# Designing a minibinder for a DUF503 domain-containing protein

A serine offers its hydroxyl from a strand lined by mostly nonpolar neighbors in the target, a DUF503 domain-containing protein from a Thermoleophilia bacterium. The site also takes in several loops and the arginines of a helix. All structures and binding outcomes here are computed predictions, and none comes from an experiment.

Target sequence: MTRTRDQGFAGLLVVDLTLPGSQSLKDKRSPLRSIRQRLRDAGFSVAEVAHHDTWQRAQLAISVVARTAGDVDRLLDEAVRMCDRPDVDIVVRQHNVIGMDEL

Starting binder, 74 residues: MPGFTEEEAEKEGKEQAENLAKHIRETFGPDISKEDVRKFILGLLNQLIEVVGFDSETAAIFRKEFKEVAKKVQ

Predicted complex (target, then binder):
Amino acid sequence: MTRTRDQGFAGLLVVDLTLPGSQSLKDKRSPLRSIRQRLRDAGFSVAEVAHHDTWQRAQLAISVVARTAGDVDRLLDEAVRMCDRPDVDIVVRQHNVIGMDEL
Amino acid sequence: MPGFTEEEAEKEGKEQAENLAKHIRETFGPDISKEDVRKFILGLLNQLIEVVGFDSETAAIFRKEFKEVAKKVQ
């Protein structure tokens, strides 16, 4: 057993994005790339996990790790704000904070 | 879960795993053991699969990519 495992937390955020102005899969890629890059630069891990072939929708899974549950919660709230754009509607589906000892 | 090709799942799985491994090291520094990094990565994958509801083919691809990244953890 390591001491770090008992003191670490992970966050998992799943968001649905709707892009009502998108007219093609190509139109969808630019705002998604921008959102993914912002999240990556801020220290989040991001995957597109649903709706790849739907030009007006995407689902992102976003994860983060931190030393405290409070920091994870704050970081997940920040991640939601980083998805915020005038051309994108956001619905939070999951917001989970998980102790390392629970993994 | 429509929309995932095998190639897309491989790319997303690999990128997710690599970024997660990097962020775990950056957050916990040299104090976290290789074993704990691997456990954290694979444990988070299990949560991701459960929460998102990946079909079996997508889940298998993500597991493969995460296991490959976990094997390379220093």

The binder's first helix runs from target H52, past R36, R40 and that serine, S45, to V65 and R67. Its second helix covers target A10, L12, I98 and L103. Each round is compared with the reference, the best design so far.

## Along the first helix

What happens when the binder takes E8Q and H23F together? Computed binding goes up, and both substitutions enter the reference. Binder Q8 rests against target H52 as the glutamate does. F23 gives up the histidine's hydrogen bonds to the backbone of target G43 and F44, but lies against both and reaches S45. Binder Q16 also moves a hydrogen bond from the backbone of target V46 to that of A61. Neither substitution can be credited alone.

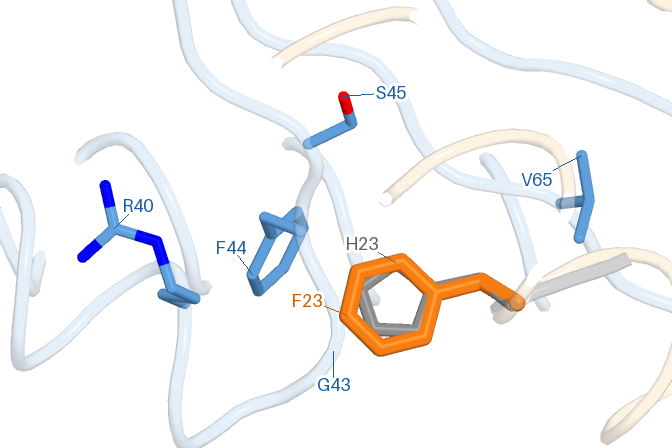
H23F is shown near target G43, F44 and S45, with the old side chain gray, the new one orange and target residues blue. These views use one predicted model apiece and draw its polar contacts as dashes; the text goes by what most predictions agree on, which may be fewer bonds.

How does the binder fare with E15R and I32L? Computed binding drops sharply, and the reference stands. The variant has no reliable placement on the target. In the reference, binder E15 forms salt bridges with target R36 and R40, while loop residue I32 has no lasting contact. An arginine facing other arginines is the likelier cause, though I32L is not tested separately.

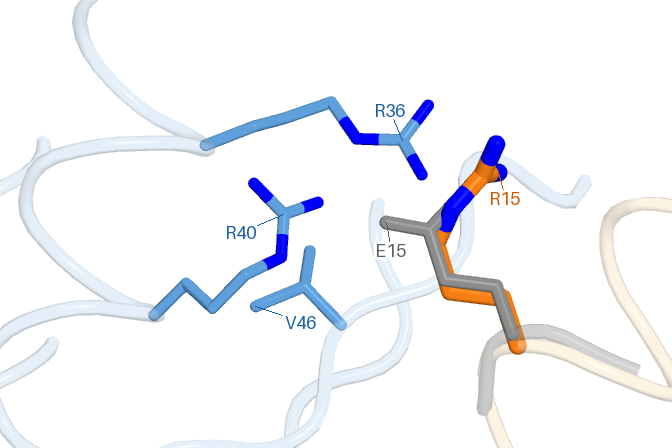
E15R is shown by target R36, R40 and V46, with the variant laid onto the earlier design's pose.

What do F4W, F23M and V52L do as a set? They send computed binding far down and are discarded. Binder W4 adds a hydrogen bond to target H52, and L52 reaches target V14 as well as V49. M23 leaves target G43, F44 and S45 for S63, V64 and V65, while binder E12 loses its hold on target E48. The first helix may be sitting less well despite the added contacts.

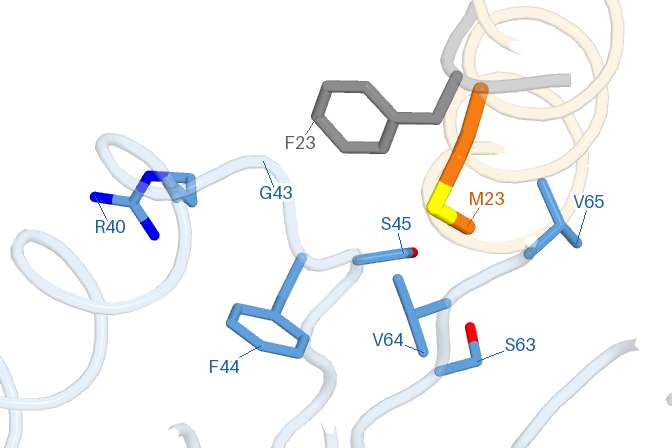
F23M appears among target G43, F44, S45, S63, V64 and V65.

What does Q16M do alone? Computed binding rises, and M16 joins the reference. The glutamine touches target A47 and hydrogen-bonds with S45 and the backbone of A61. Methionine instead spreads across target S45, V46, A47 and A61, and binder L20 picks up a backbone hydrogen bond to S45. A flexible nonpolar chain probably suits this alanine-rich patch better than an amide, which must shed water to be buried.

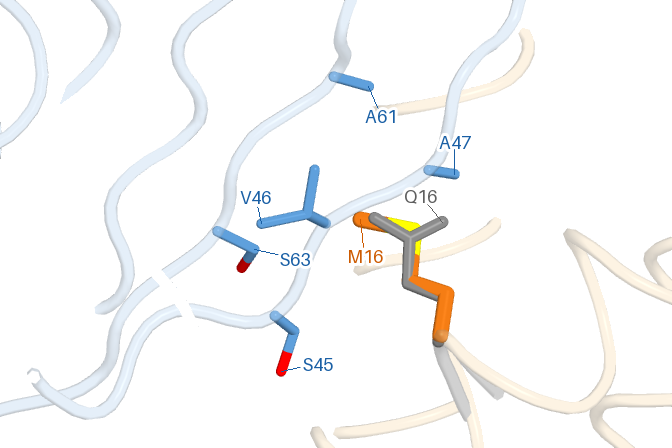
Q16M is drawn with target S45, V46, A47, A61 and S63.

Where does I24K take the design? Computed binding goes down, so isoleucine stays. Binder I24 sits against target V65, whereas lysine only grazes Q7, V65 and M100. Binder F28 also loses target A66, and F40 loses target A10. The charge likely unsettles a nonpolar cluster to which both helices contribute.

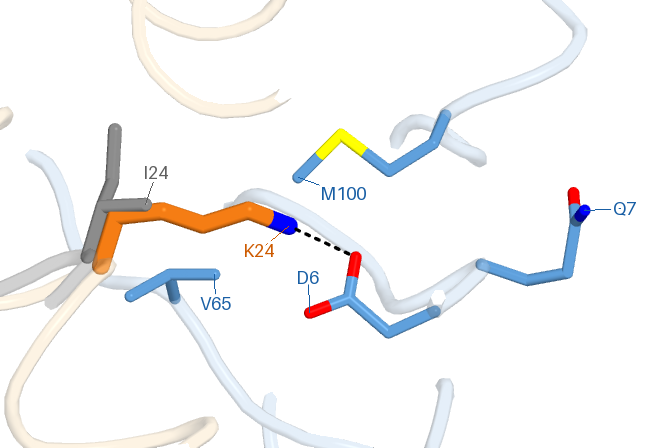
I24K is seen with target D6, Q7, V65 and M100.

## The strand surface and its borders

What follows from L20D with F54V? Computed binding holds about level, and neither is kept. Binder D20 retains the backbone hydrogen bond to target S45 and adds hydrogen bonds to S45 and S63. The smaller V54 loses target V49, and binder F40 and L44 lose target A10, although new packing appears elsewhere. Gains and losses may cancel.

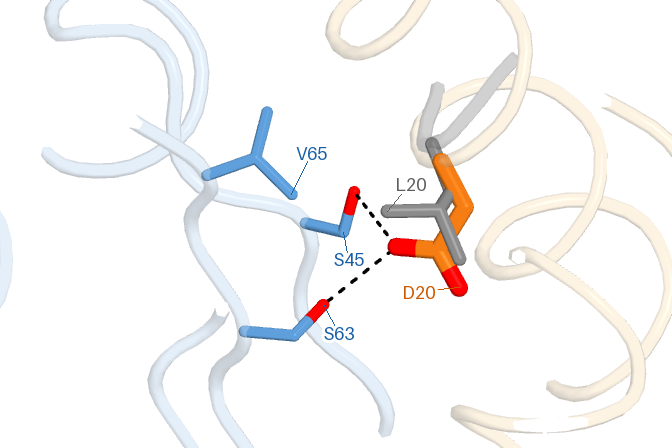
L20D is pictured beside target S45, S63 and V65.

How do L20A and L44N compare with the reference? There is little change in computed binding, and the reference remains. Binder A20 keeps the backbone hydrogen bond to target S45, which needs no particular side chain. In the second helix, N44 exchanges leucine's packing against target A10 and L103 for a hydrogen bond to S63, which may offer some compensation.

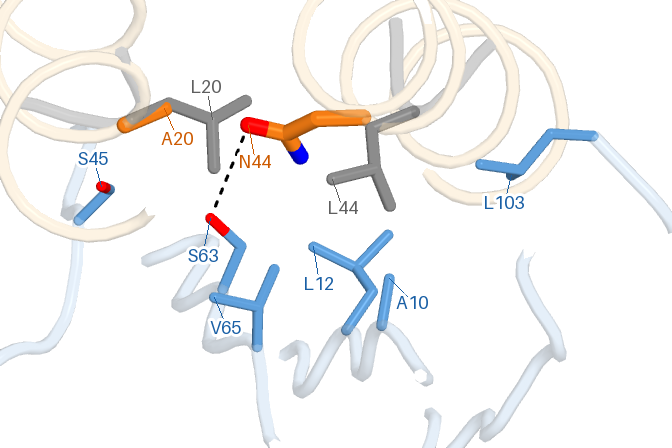
L44N and L20A are shown with target A10, L12, S45, S63, V65 and L103.

What comes of combining E12A, F28Y and L44F? Computed binding falls steeply, and all three are dropped. No dependable bound arrangement emerges. Alanine cannot supply binder E12's salt bridge to target R36 or its hydrogen bond to the backbone of E48. The other substitutions enlarge side chains that lie against target V65 and A10 respectively. This round cannot separate their effects.

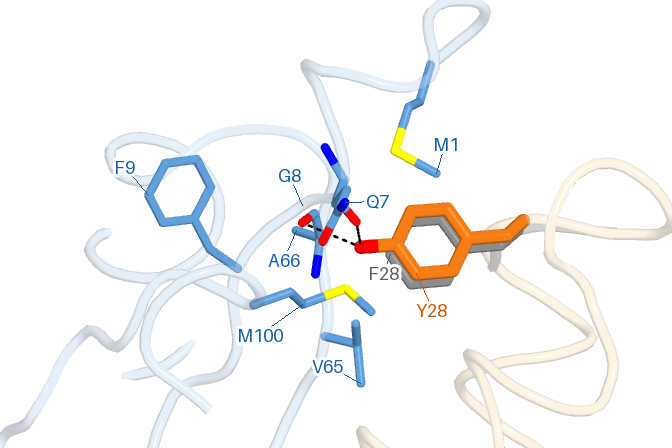
F28Y appears with target Q7, G8, F9, V65, A66 and M100.

What is the effect of Q8N? It lowers computed binding, and Q8 is retained. Both amides, early in the binder's first helix, touch target H52. Asparagine is shorter by one methylene group, but the contacts do not explain the decline.

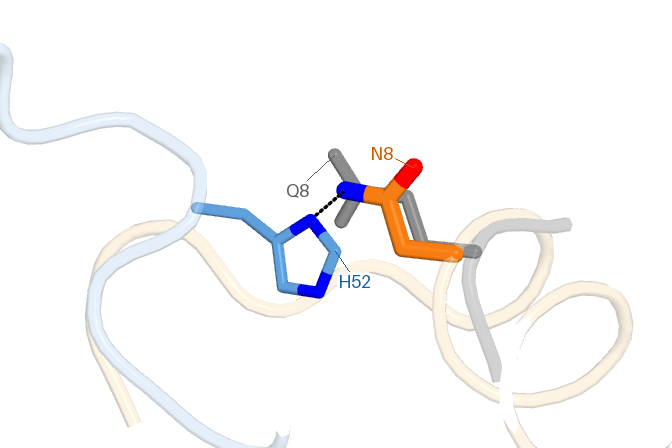
Q8N is drawn next to target H52.

Do F4W and F40G make a difference? Computed binding stays much the same, and the pair is left behind. Binder W4 keeps target H52 but loses V49. In the second helix, F40 lies across target F9, A10, V65, M100 and L103, while glycine only skims the last two. The contacts do not reveal why so much packing can go, a reminder that a well-connected residue is not always essential.

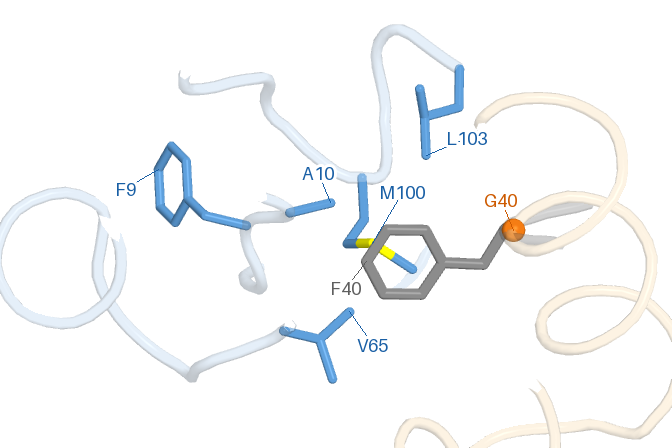
F40G is shown against target F9, A10, V65, M100 and L103.

How does the design respond to D31S and L48W? Computed binding declines, leaving the reference in place. Binder S31 loses the aspartate's faint contact with target T4. L48 lightly brushes target L12 and A61, but the variant docks differently, with W48 against target M100 and hydrogen-bonded to the backbone of Q7. Tryptophan may be too bulky for the original arrangement.

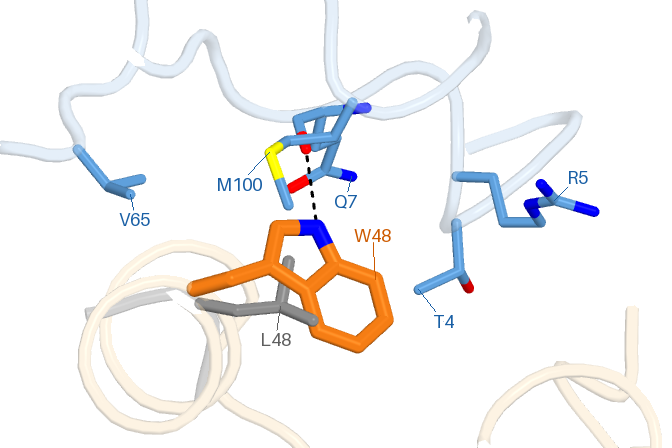
L48W is shown near target T4, R5, Q7, V65 and M100, with the old binder laid onto the new pose.

## Around target R36, E48 and H52

What does F4Y bring? Computed binding is essentially unchanged, so F4 stays. In the binder's opening loop, tyrosine keeps the ring contacts with target V49 and H52 and adds a hydrogen bond to the backbone of E48. Binder D31 also gains a salt bridge to target R67. These polar contacts may do little more than replace interactions with water.

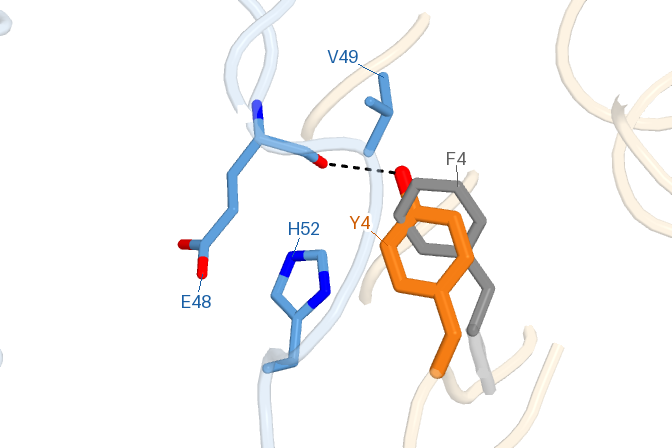
F4Y is pictured with target E48, V49 and H52.

What happens with E15P? Computed binding goes far down, and the substitution is rejected. Binder E15's salt bridge to target R36 disappears, and proline makes no stable contact in its place. Binder M16 and L20 lose their contacts with target S45 too. Proline lacks the backbone NH that helps hold a helix together, so distortion probably adds to the loss of charge.

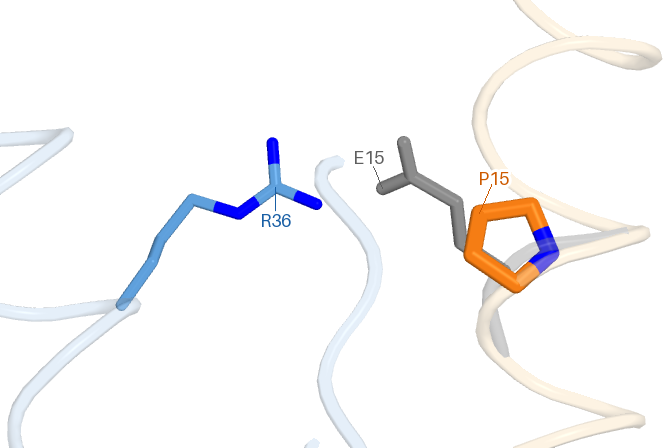
E15P is seen alongside target R36.

How do E12L and L48E fare together? The result is a large fall in computed binding, and neither is carried forward. The binder cannot be placed with confidence. Leucine removes the carboxylate that meets target R36, while E48 on the binder puts a charge where the reference approaches nonpolar target L12 and A61. Either could be costly.

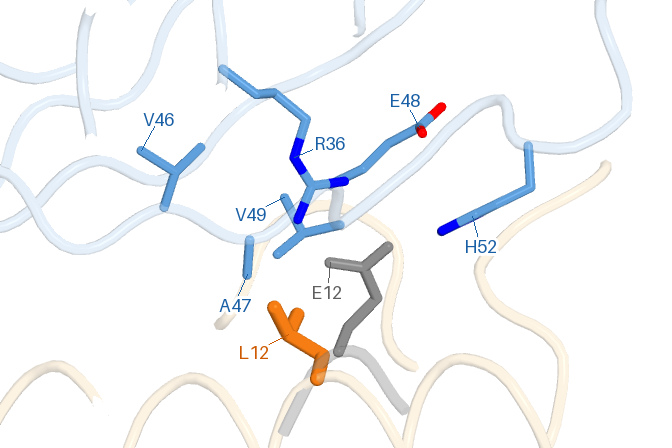
E12L is shown by target R36, A47, E48 and H52, with the variant laid onto the earlier design's pose.

And what does E12L do by itself? Computed binding again plunges, and E12 remains. This substitution is enough to leave the binder without a reliable docking position. Glutamate pairs with target R36, lies against A47 and E48, and hydrogen-bonds to the backbone of E48. Leucine could offer packing but neither polar interaction, which suggests that these outweigh any repulsion between binder E12 and target E48.

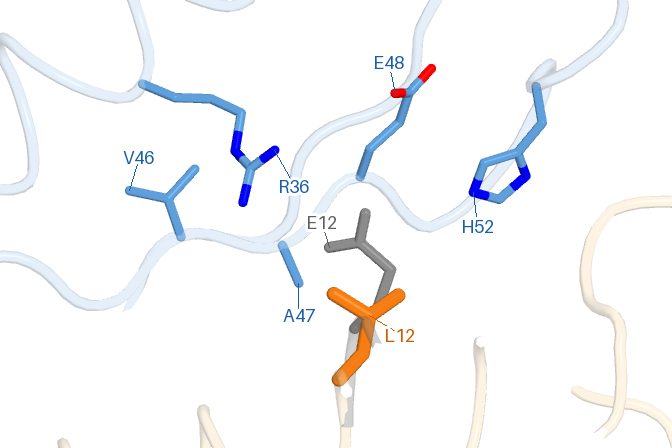
E12L is drawn with target R36, V46, A47, E48 and H52.

## Target S63, V65 and the neighboring loops

What results from L20K, D31E and L44F? Computed binding scarcely moves, and the reference is unchanged. Binder K20 keeps the backbone hydrogen bond to target S45 and adds a hydrogen bond to S63. E31 just reaches target R67, and F44 trades target A10 and L103 for L12 and S63. With aspartate, alanine and lysine all appearing in level variants, binder position 20 seems permissive.

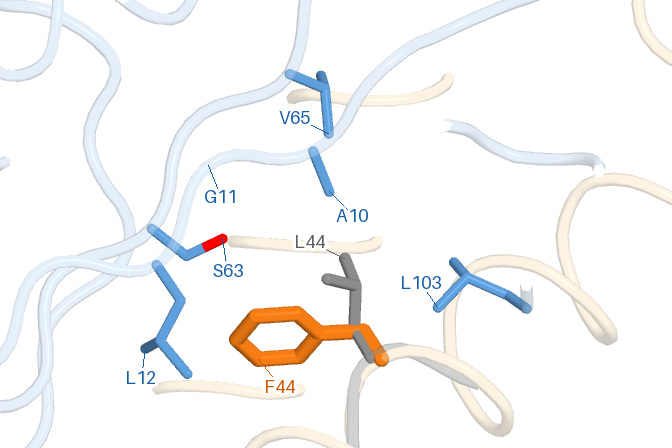
L44F appears among target A10, L12, S63, V65 and L103.

Does T27A change anything? Computed binding is about the same, and T27 is kept. The binder's threonine rests on target V65 and A66, while alanine makes only glancing contact with V65 and R67. That packing, late in the first helix, apparently contributes little.

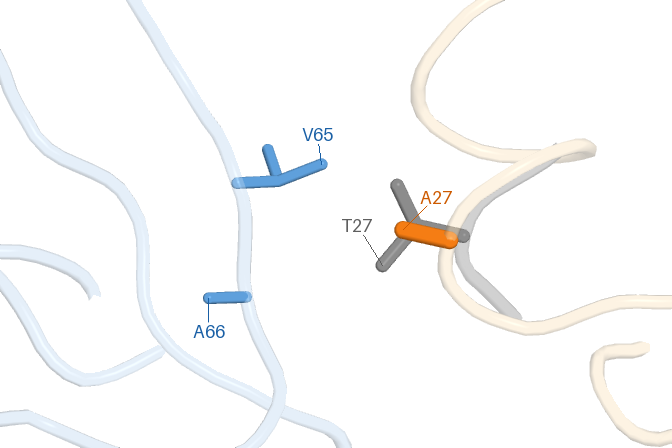
T27A is shown beside target V65 and A66.

What do F4I, F23N and D36N do together? Computed binding goes up, and all three pass into the reference. Binder I4 keeps target H52 but loses V49. N23 gives up the ring's contact with target F44, stays against G43, and hydrogen-bonds to S45 and the G43 backbone. N36 hydrogen-bonds to target D6, which the unengaged aspartate may repel. Elsewhere, binder D31 pairs with target R67, L48 settles against target L12, and F62 meets target A47. The new polar contacts plausibly help, but no substitution is isolated.

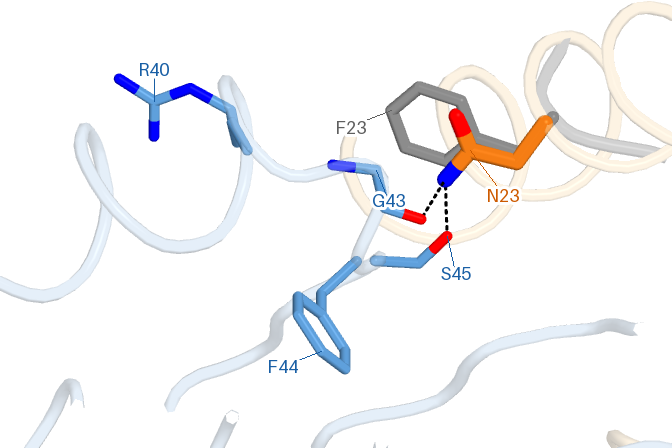
F23N is pictured with target R40, G43, F44 and S45.

## The whole interface

The best design comes from that last round. It differs from the start by F4I, E8Q, Q16M, H23N and D36N, its computed binding is far higher, and its interface is predicted with confidence.

Final binder: MPGITEEQAEKEGKEMAENLAKNIRETFGPDISKENVRKFILGLLNQLIEVVGFDSETAAIFRKEFKEVAKKVQ

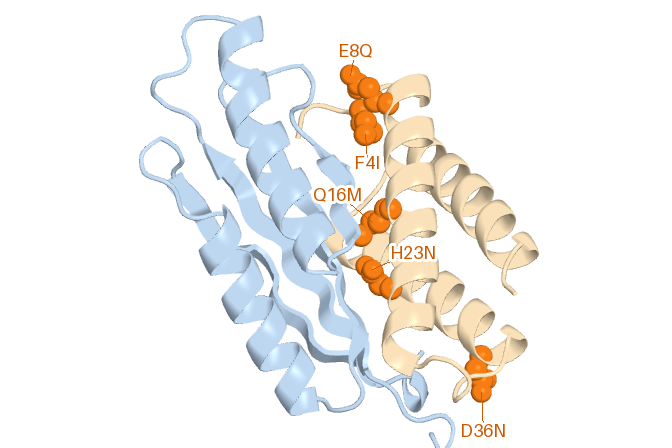
The final complex has the target in pale blue, the binder in pale orange and the side chains that differ from the start as orange spheres.

The predictions favor a first helix that presents glutamates at binder positions 12 and 15 to target R36 and R40. The evidence is clearest for E12, which also engages the backbone of target E48. They also favor methionine at 16, over target A47 and A61, and a nonpolar residue such as isoleucine at 24, against target V65. At position 8, glutamine does better than asparagine beside target H52. Asparagines at 23 and 36 offer hydrogen bonds to the target's loops, though their support comes only from a combined round.

Binder positions 4, 20, 27, 40 and 44 appear more forgiving, mostly on the evidence of combined substitutions. The predictions argue against removing the carboxylate at 12, placing proline at 15 or putting lysine at 24. Less directly, they also discourage a positive charge at 15 and a bulky ring at 48.